User: What surface does this minibinder cover on its target, a Streptomyces RelE/ParE family toxin from a type II toxin-antitoxin system?

Target: MSSAQSTALEPILSVQAREEYHSLNDAQASVIDRALGMLARDPEARGTVDEGQGARRAFVSQELQIRYGTHEQYLVIAEIIVTGGGFLLGGGA

Starting binder: SREEKRRQLAQLRRILPEAQALYPRLQEELRAVIAAGPAEAREPGADPGSPRAIRRRERHAELTTRVKGTPNFIQFLKGEIRKLERQLA

Predicted structure:
Amino acid sequence: MSSAQSTALEPILSVQAREEYHSLNDAQASVIDRALGMLARDPEARGTVDEGQGARRAFVSQELQIRYGTHEQYLVIAEIIVTGGGFLLGGGA
Amino acid sequence: SREEKRRQLAQLRRILPEAQALYPRLQEELRAVIAAGPAEAREPGADPGSPRAIRRRERHAELTTRVKGTPNFIQFLKGEIRKLERQLA
């Protein structure tokens, strides 16, 4: 039925995004792994917005976002963003 | 590392001309689809609800999206390439 849609986009993580990924804890990394799979199949899925100039942003969770661009077969991941600062208040969270 | 950045720069430099070459081809295809609509409408027995007419309109919408998106992606890639070039300078 959707043979053209059976081909997931080819993800390309920027060096910056790979470094950011490796700084994530295991729970965050798991969430990002699922999000990358989802974006590769549907880069305009719910929870994503067009930021203009070819960039899109996925609001993956309350604390995690992905900035990326897509075209044809490519999914280029520019940034993985942790909002809220994680463990900022020494005793905070 | 610098080696990872060089590999990625080479990768993006391969992808960019693919997008640049695709753009004029998509524009030509879009122009052809736009032109086909009036010609189909003039045919005896033309039916805007036919599978052929539906497929042409779907193709028109698809090409419009791809044509609009290609220069945006080219701009996005150039930005990423420039970041890498600055980092490797």

Reply: Two binder helices lie across the toxin's strands and the start of a neighbouring helix, covering both nonpolar and charged side chains. Nothing here has been made or tested; all structures and binding effects are predictions.

User: What does p.Gln8Asp do in the binder's first helix?

Reply: It is expected to enhance affinity greatly, and becomes the current lead. Gln8 hydrogen-bonds to the backbone of target Leu13 and Val15. The shorter, acidic Asp8 keeps the Val15 bond and gains a salt bridge to target Arg18, while binder Phe73 picks up target Tyr74. Fit, charge or both may help.

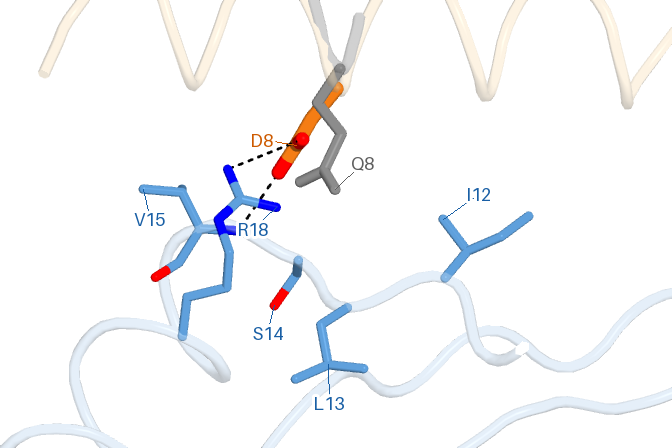
p.Gln8Asp near target Leu13, Val15 and Arg18, with the old side chain gray, the new one orange and target residues blue. The close-ups each come from a single predicted structure, whose polar contacts are dashed; the text goes by what most predictions agree on, which may be fewer bonds.

User: And p.Leu22Lys with p.Phe73Leu?

Reply: This variant is predicted to bind far worse, with no reliable placement. In the lead, Leu22 rests against target Glu72, and Phe73 against target Gly69, Thr70, His71 and Tyr74. Losing either packing interaction could be responsible.

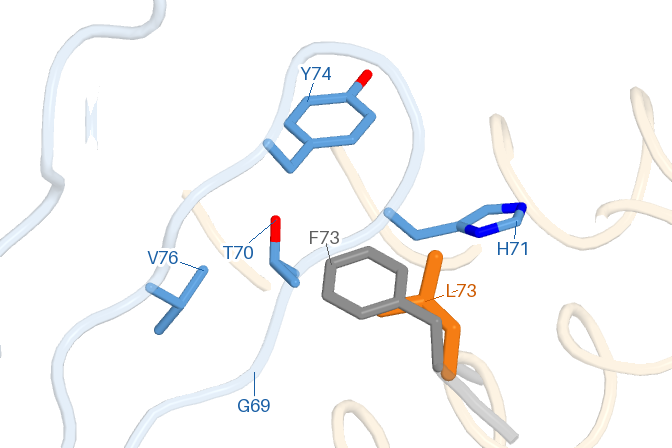
p.Phe73Leu overlaid on the lead's pose, near target His71 and Tyr74.

User: What about p.Arg66Lys in the second helix?

Reply: It is expected to reduce affinity sharply. Arg66 forms a salt bridge with target Glu72, and the lysine variant has no dependable pose. Charge alone seems insufficient; arginine's reach and broad hydrogen-bonding tip may matter.

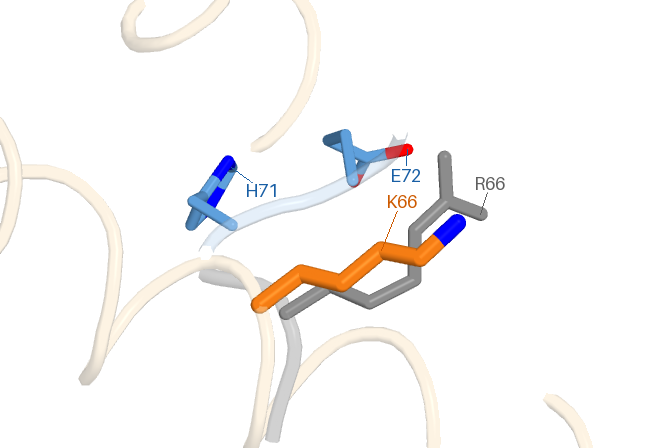
p.Arg66Lys near target His71 and Glu72.

User: How do p.Glu62Asp and p.Asn72Lys fare?

Reply: The pair is predicted to bind better and is carried forward. Position 62 makes no lasting target contact either way. Asn72 only grazes target Gln53 and Gly54, whereas Lys72 reaches target Asp50 in a salt bridge. That is a plausible contribution, though neither change appears alone.

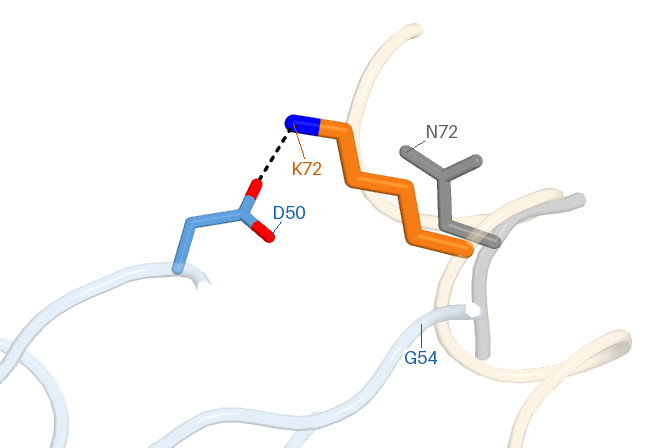
p.Asn72Lys near target Asp50 and Gly54.

User: And p.Glu18Ile with p.Gly49Asn?

Reply: Together they are expected to enhance affinity, giving a new lead. Glu18's hydrogen bond to target Tyr74 becomes a glancing isoleucine contact, and loop position 49 has no steady partner before or after. The binder shifts: its Glu4 gains target Arg18 and His22, its Asp8 loses target Ser14 and Val15, and its Thr70 stops packing against target His71. The gain may reflect this repositioning, but cannot be assigned to either change.

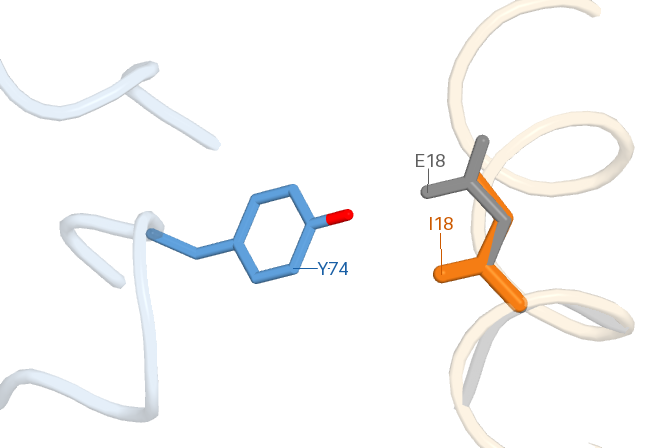
p.Glu18Ile near target Tyr74, with the old binder overlaid on the new pose.

User: What happens with p.Phe73Tyr?

Reply: Predicted binding is far worse, and no convincing pose emerges. Phe73 now nestles among target Ile12, His71, Tyr74 and Val76. This largely nonpolar patch probably lacks room or a partner for the added hydroxyl.

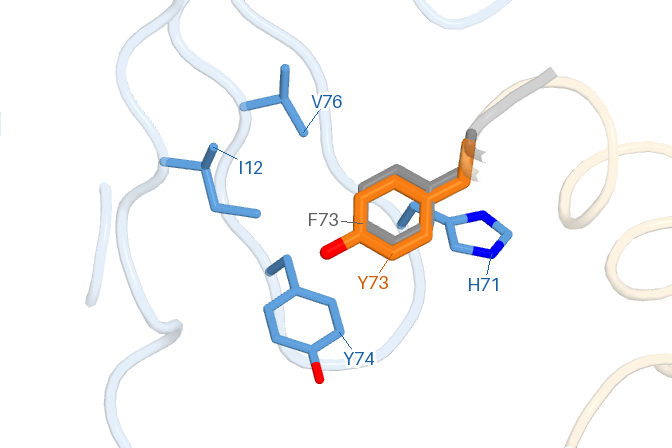
p.Phe73Tyr overlaid on the lead's pose, among target Ile12, His71, Tyr74 and Val76.

User: And p.Leu22Glu with p.Phe76Met?

Reply: A large reduction in affinity is expected, with the placement uncertain. Glu22 would put an acid beside target Glu72, where leucine packs. Met76 would remove the ring lying on target Ile12, Ser14 and Val76. Either could hurt.

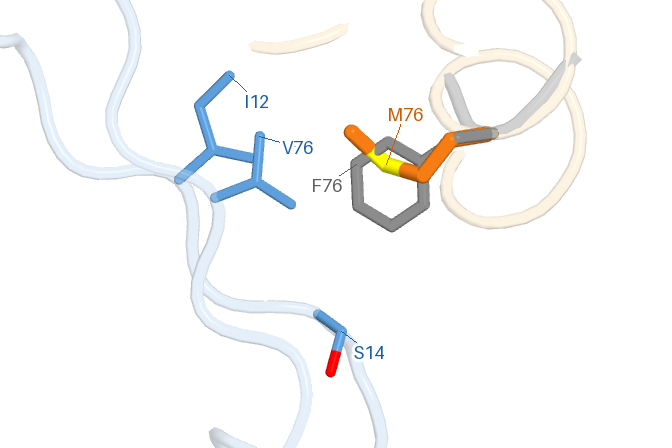
p.Phe76Met overlaid on the lead's pose, near target Ile12, Ser14 and Val76.

User: How about p.Gln11Phe with p.Arg66Asn?

Reply: This variant is predicted to bind much worse, in a different pose. Gln11 hydrogen-bonds to target Glu10 and the Pro11 backbone; Phe11 instead lies on target Gly54, Ala55, Arg67, Tyr68 and Ala78. Asn66 merely brushes target Glu72 and Gln73. The new packing apparently cannot replace the lost hydrogen bonds and salt bridge.

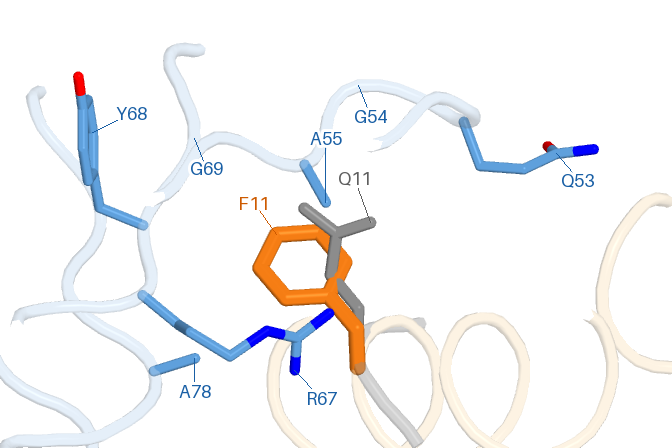
p.Gln11Phe near target Ala55, Arg67 and Tyr68, with the old binder overlaid on the new pose.

User: What does p.Phe76His do?

Reply: It is predicted to bind about as well, so the lead stays. His76 keeps target Val76 but loses Ile12 and Ser14. A smaller, more polar ring seems adequate here.

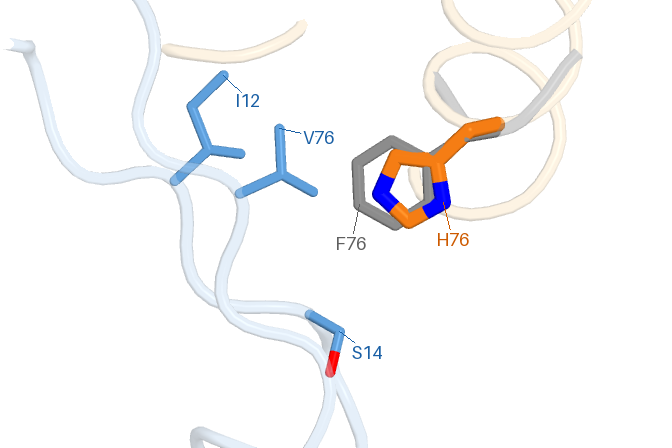
p.Phe76His near target Ile12, Ser14 and Val76.

User: And p.Arg14Lys with p.Arg66Glu?

Reply: These are expected to reduce affinity greatly, leaving no trustworthy pose. The lead's Arg14 and Arg66 form salt bridges with target Glu10 and Glu72, respectively. Glu66 would likely repel its former partner, while the effect of Lys14 cannot be separated out.

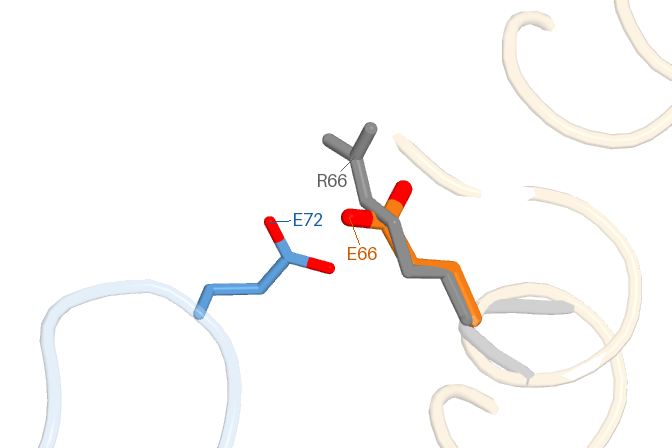
p.Arg66Glu overlaid on the lead's pose, beside target Glu72.

User: What about p.Asp8Gln with p.Leu22Lys?

Reply: The pair is predicted to bind far worse, without a settled pose. Gln8 cannot keep the salt bridge to target Arg18, and Lys22 replaces the leucine against target Glu72. Both Lys22 variants fare badly despite the nearby acid, hinting that nonpolar packing matters there, though each carries another change.

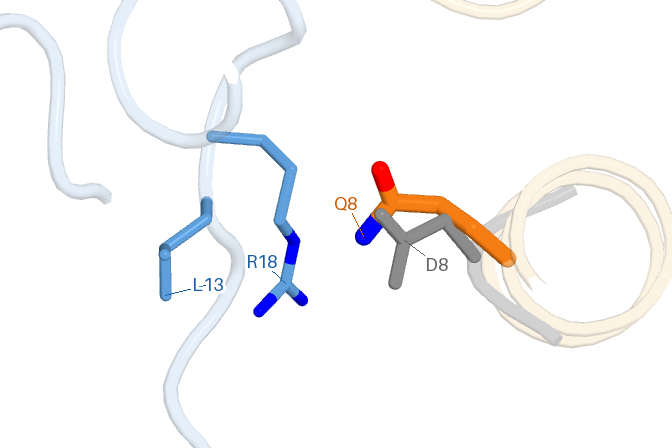
p.Asp8Gln overlaid on the lead's pose, near target Leu13 and Arg18.

User: And p.Leu77Gln with p.Glu80Asn?

Reply: Expected affinity drops steeply, and the binder cannot be placed reliably. Leu77 only skims target Ile12, while Glu80 lies against target Ser14 and hydrogen-bonds to the Val15 backbone. Asparagine may fall short of that bond, or glutamine may disturb the binder's own packing.

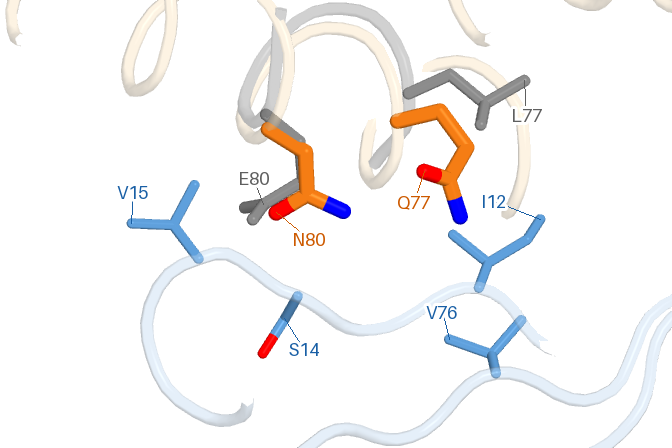
p.Glu80Asn and p.Leu77Gln overlaid on the lead's pose, near target Ile12, Ser14 and Val15.

User: How does p.Leu77Phe fare?

Reply: It is predicted to bind worse. Phe77 makes fuller contact with target Ile12 than leucine does, but binder Phe73 and Phe76 both lose that residue. The extra bulk seems to crowd them out.

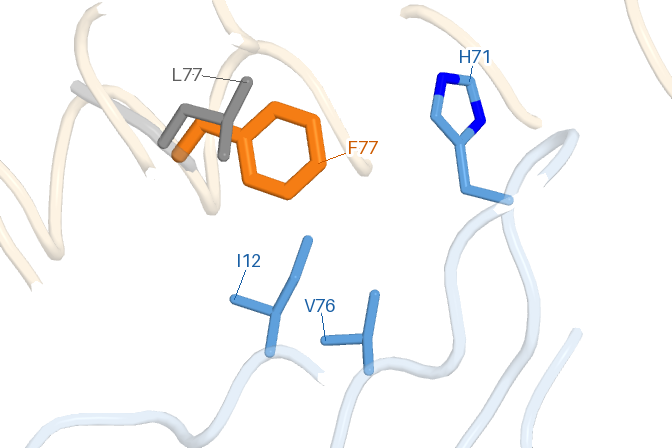
p.Leu77Phe near target Ile12, His71 and Val76.

User: And p.Asp8Gln with p.Gln11Arg?

Reply: Affinity is expected to stay about level, and the lead stands. Gln8 trades the salt bridge with target Arg18 for a hydrogen bond to the Leu13 backbone. Arg11 keeps the bond to target Pro11 and forms a salt bridge with target Glu10. Binder Arg14 loses that same partner, while binder Glu4 and Ile15 lose packing on target His22 and Ile12. Gains and losses may cancel.

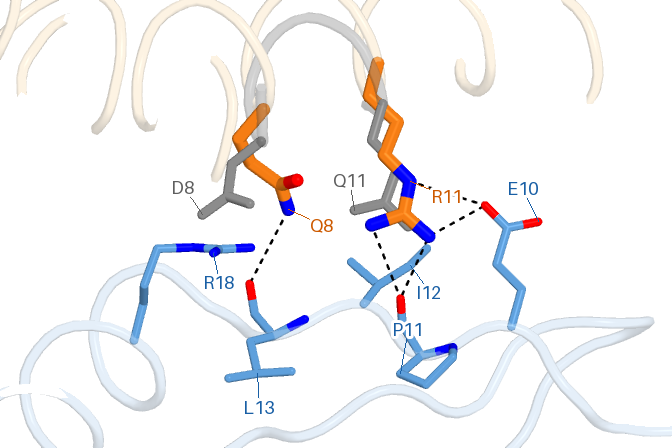
p.Gln11Arg and p.Asp8Gln near target Glu10, Pro11, Leu13 and Arg18.

User: What about p.Gln11Arg with p.Arg25Gln?

Reply: Predicted binding is essentially unchanged, so neither is kept. Position 25 has no stable target contact either way. Arg11 again takes target Glu10 from binder Arg14, and binder Ile15 loses target Ile12. The salt bridge is moved rather than added.

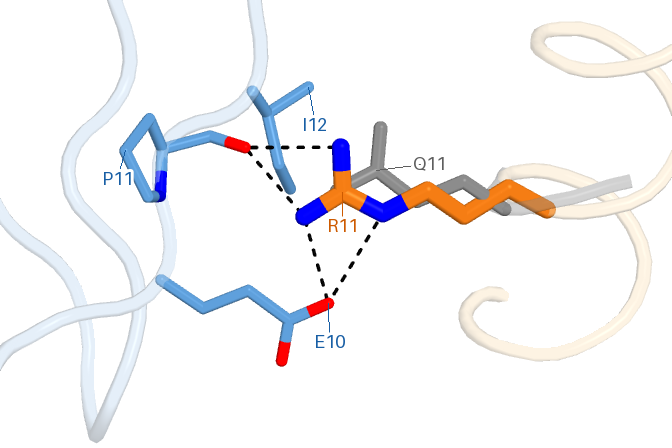
p.Gln11Arg near target Glu10, Pro11 and Ile12.

User: And p.Asp8Asn?

Reply: It is predicted to bind much like the lead, which remains in place. Asn8 rests against target Arg18 without the salt bridge, suggesting that negative charge here is dispensable in this pose.

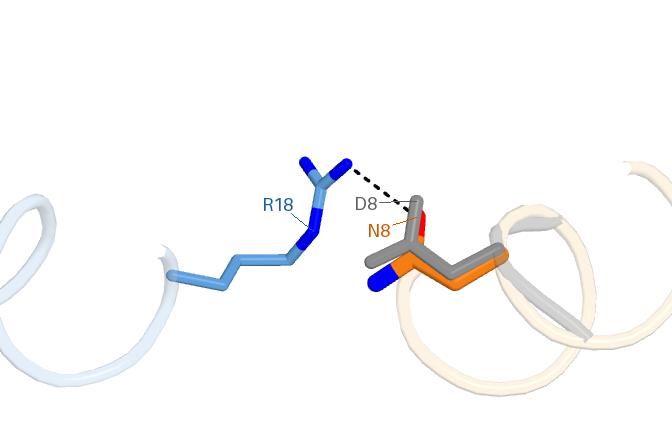
p.Asp8Asn beside target Arg18.

User: Which design comes out best overall?

Reply: The one carrying p.Gln8Asp, p.Glu18Ile, p.Gly49Asn, p.Glu62Asp and p.Asn72Lys. It is predicted to bind far better than the start, with a confidently modelled interface, although Lys72's salt bridge is no longer among its steady contacts.

Final binder: SREEKRRDLAQLRRILPIAQALYPRLQEELRAVIAAGPAEAREPGADPNSPRAIRRRERHADLTTRVKGTPKFIQFLKGEIRKLERQLA

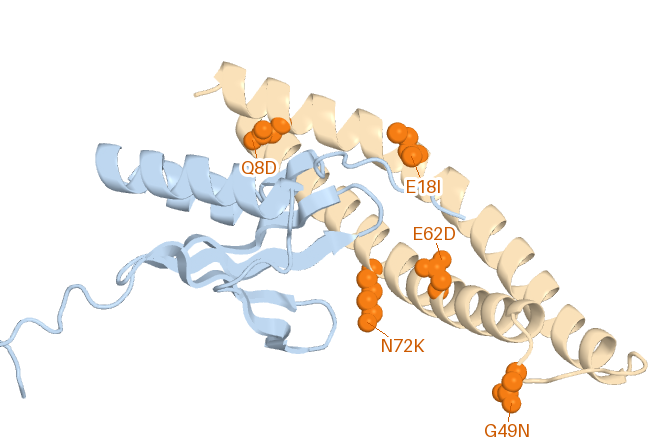
The final complex, with the target pale blue, the binder pale orange and side chains differing from the start as orange spheres.

User: What does this target want from a binder?

Reply: The predictions favor nonpolar packing ringed by polar partners. Binder Phe73, Phe76 and Ile15 cover the patch around target Ile12, Tyr74 and Val76. Position 73 prefers phenylalanine to tyrosine, 76 tolerates histidine, and 77 does better with leucine than a bulky ring.

At target Glu72, they favor binder Arg66, for which even lysine substitutes poorly, and probably Leu22. Target Glu10 takes an arginine from binder position 14 or 11, with no evident gain from having both. Binder Glu4 and either aspartate or asparagine at 8 suit target Arg18, and binder Glu80 reaches the target's Val15 backbone.

The changes to avoid are replacing Arg66 and adding a hydroxyl at 73 or bulk at 77. Charge at 22, phenylalanine at 11 and the polar pair of Gln77 and Asn80 also look unfavorable, though that evidence comes only from combined changes.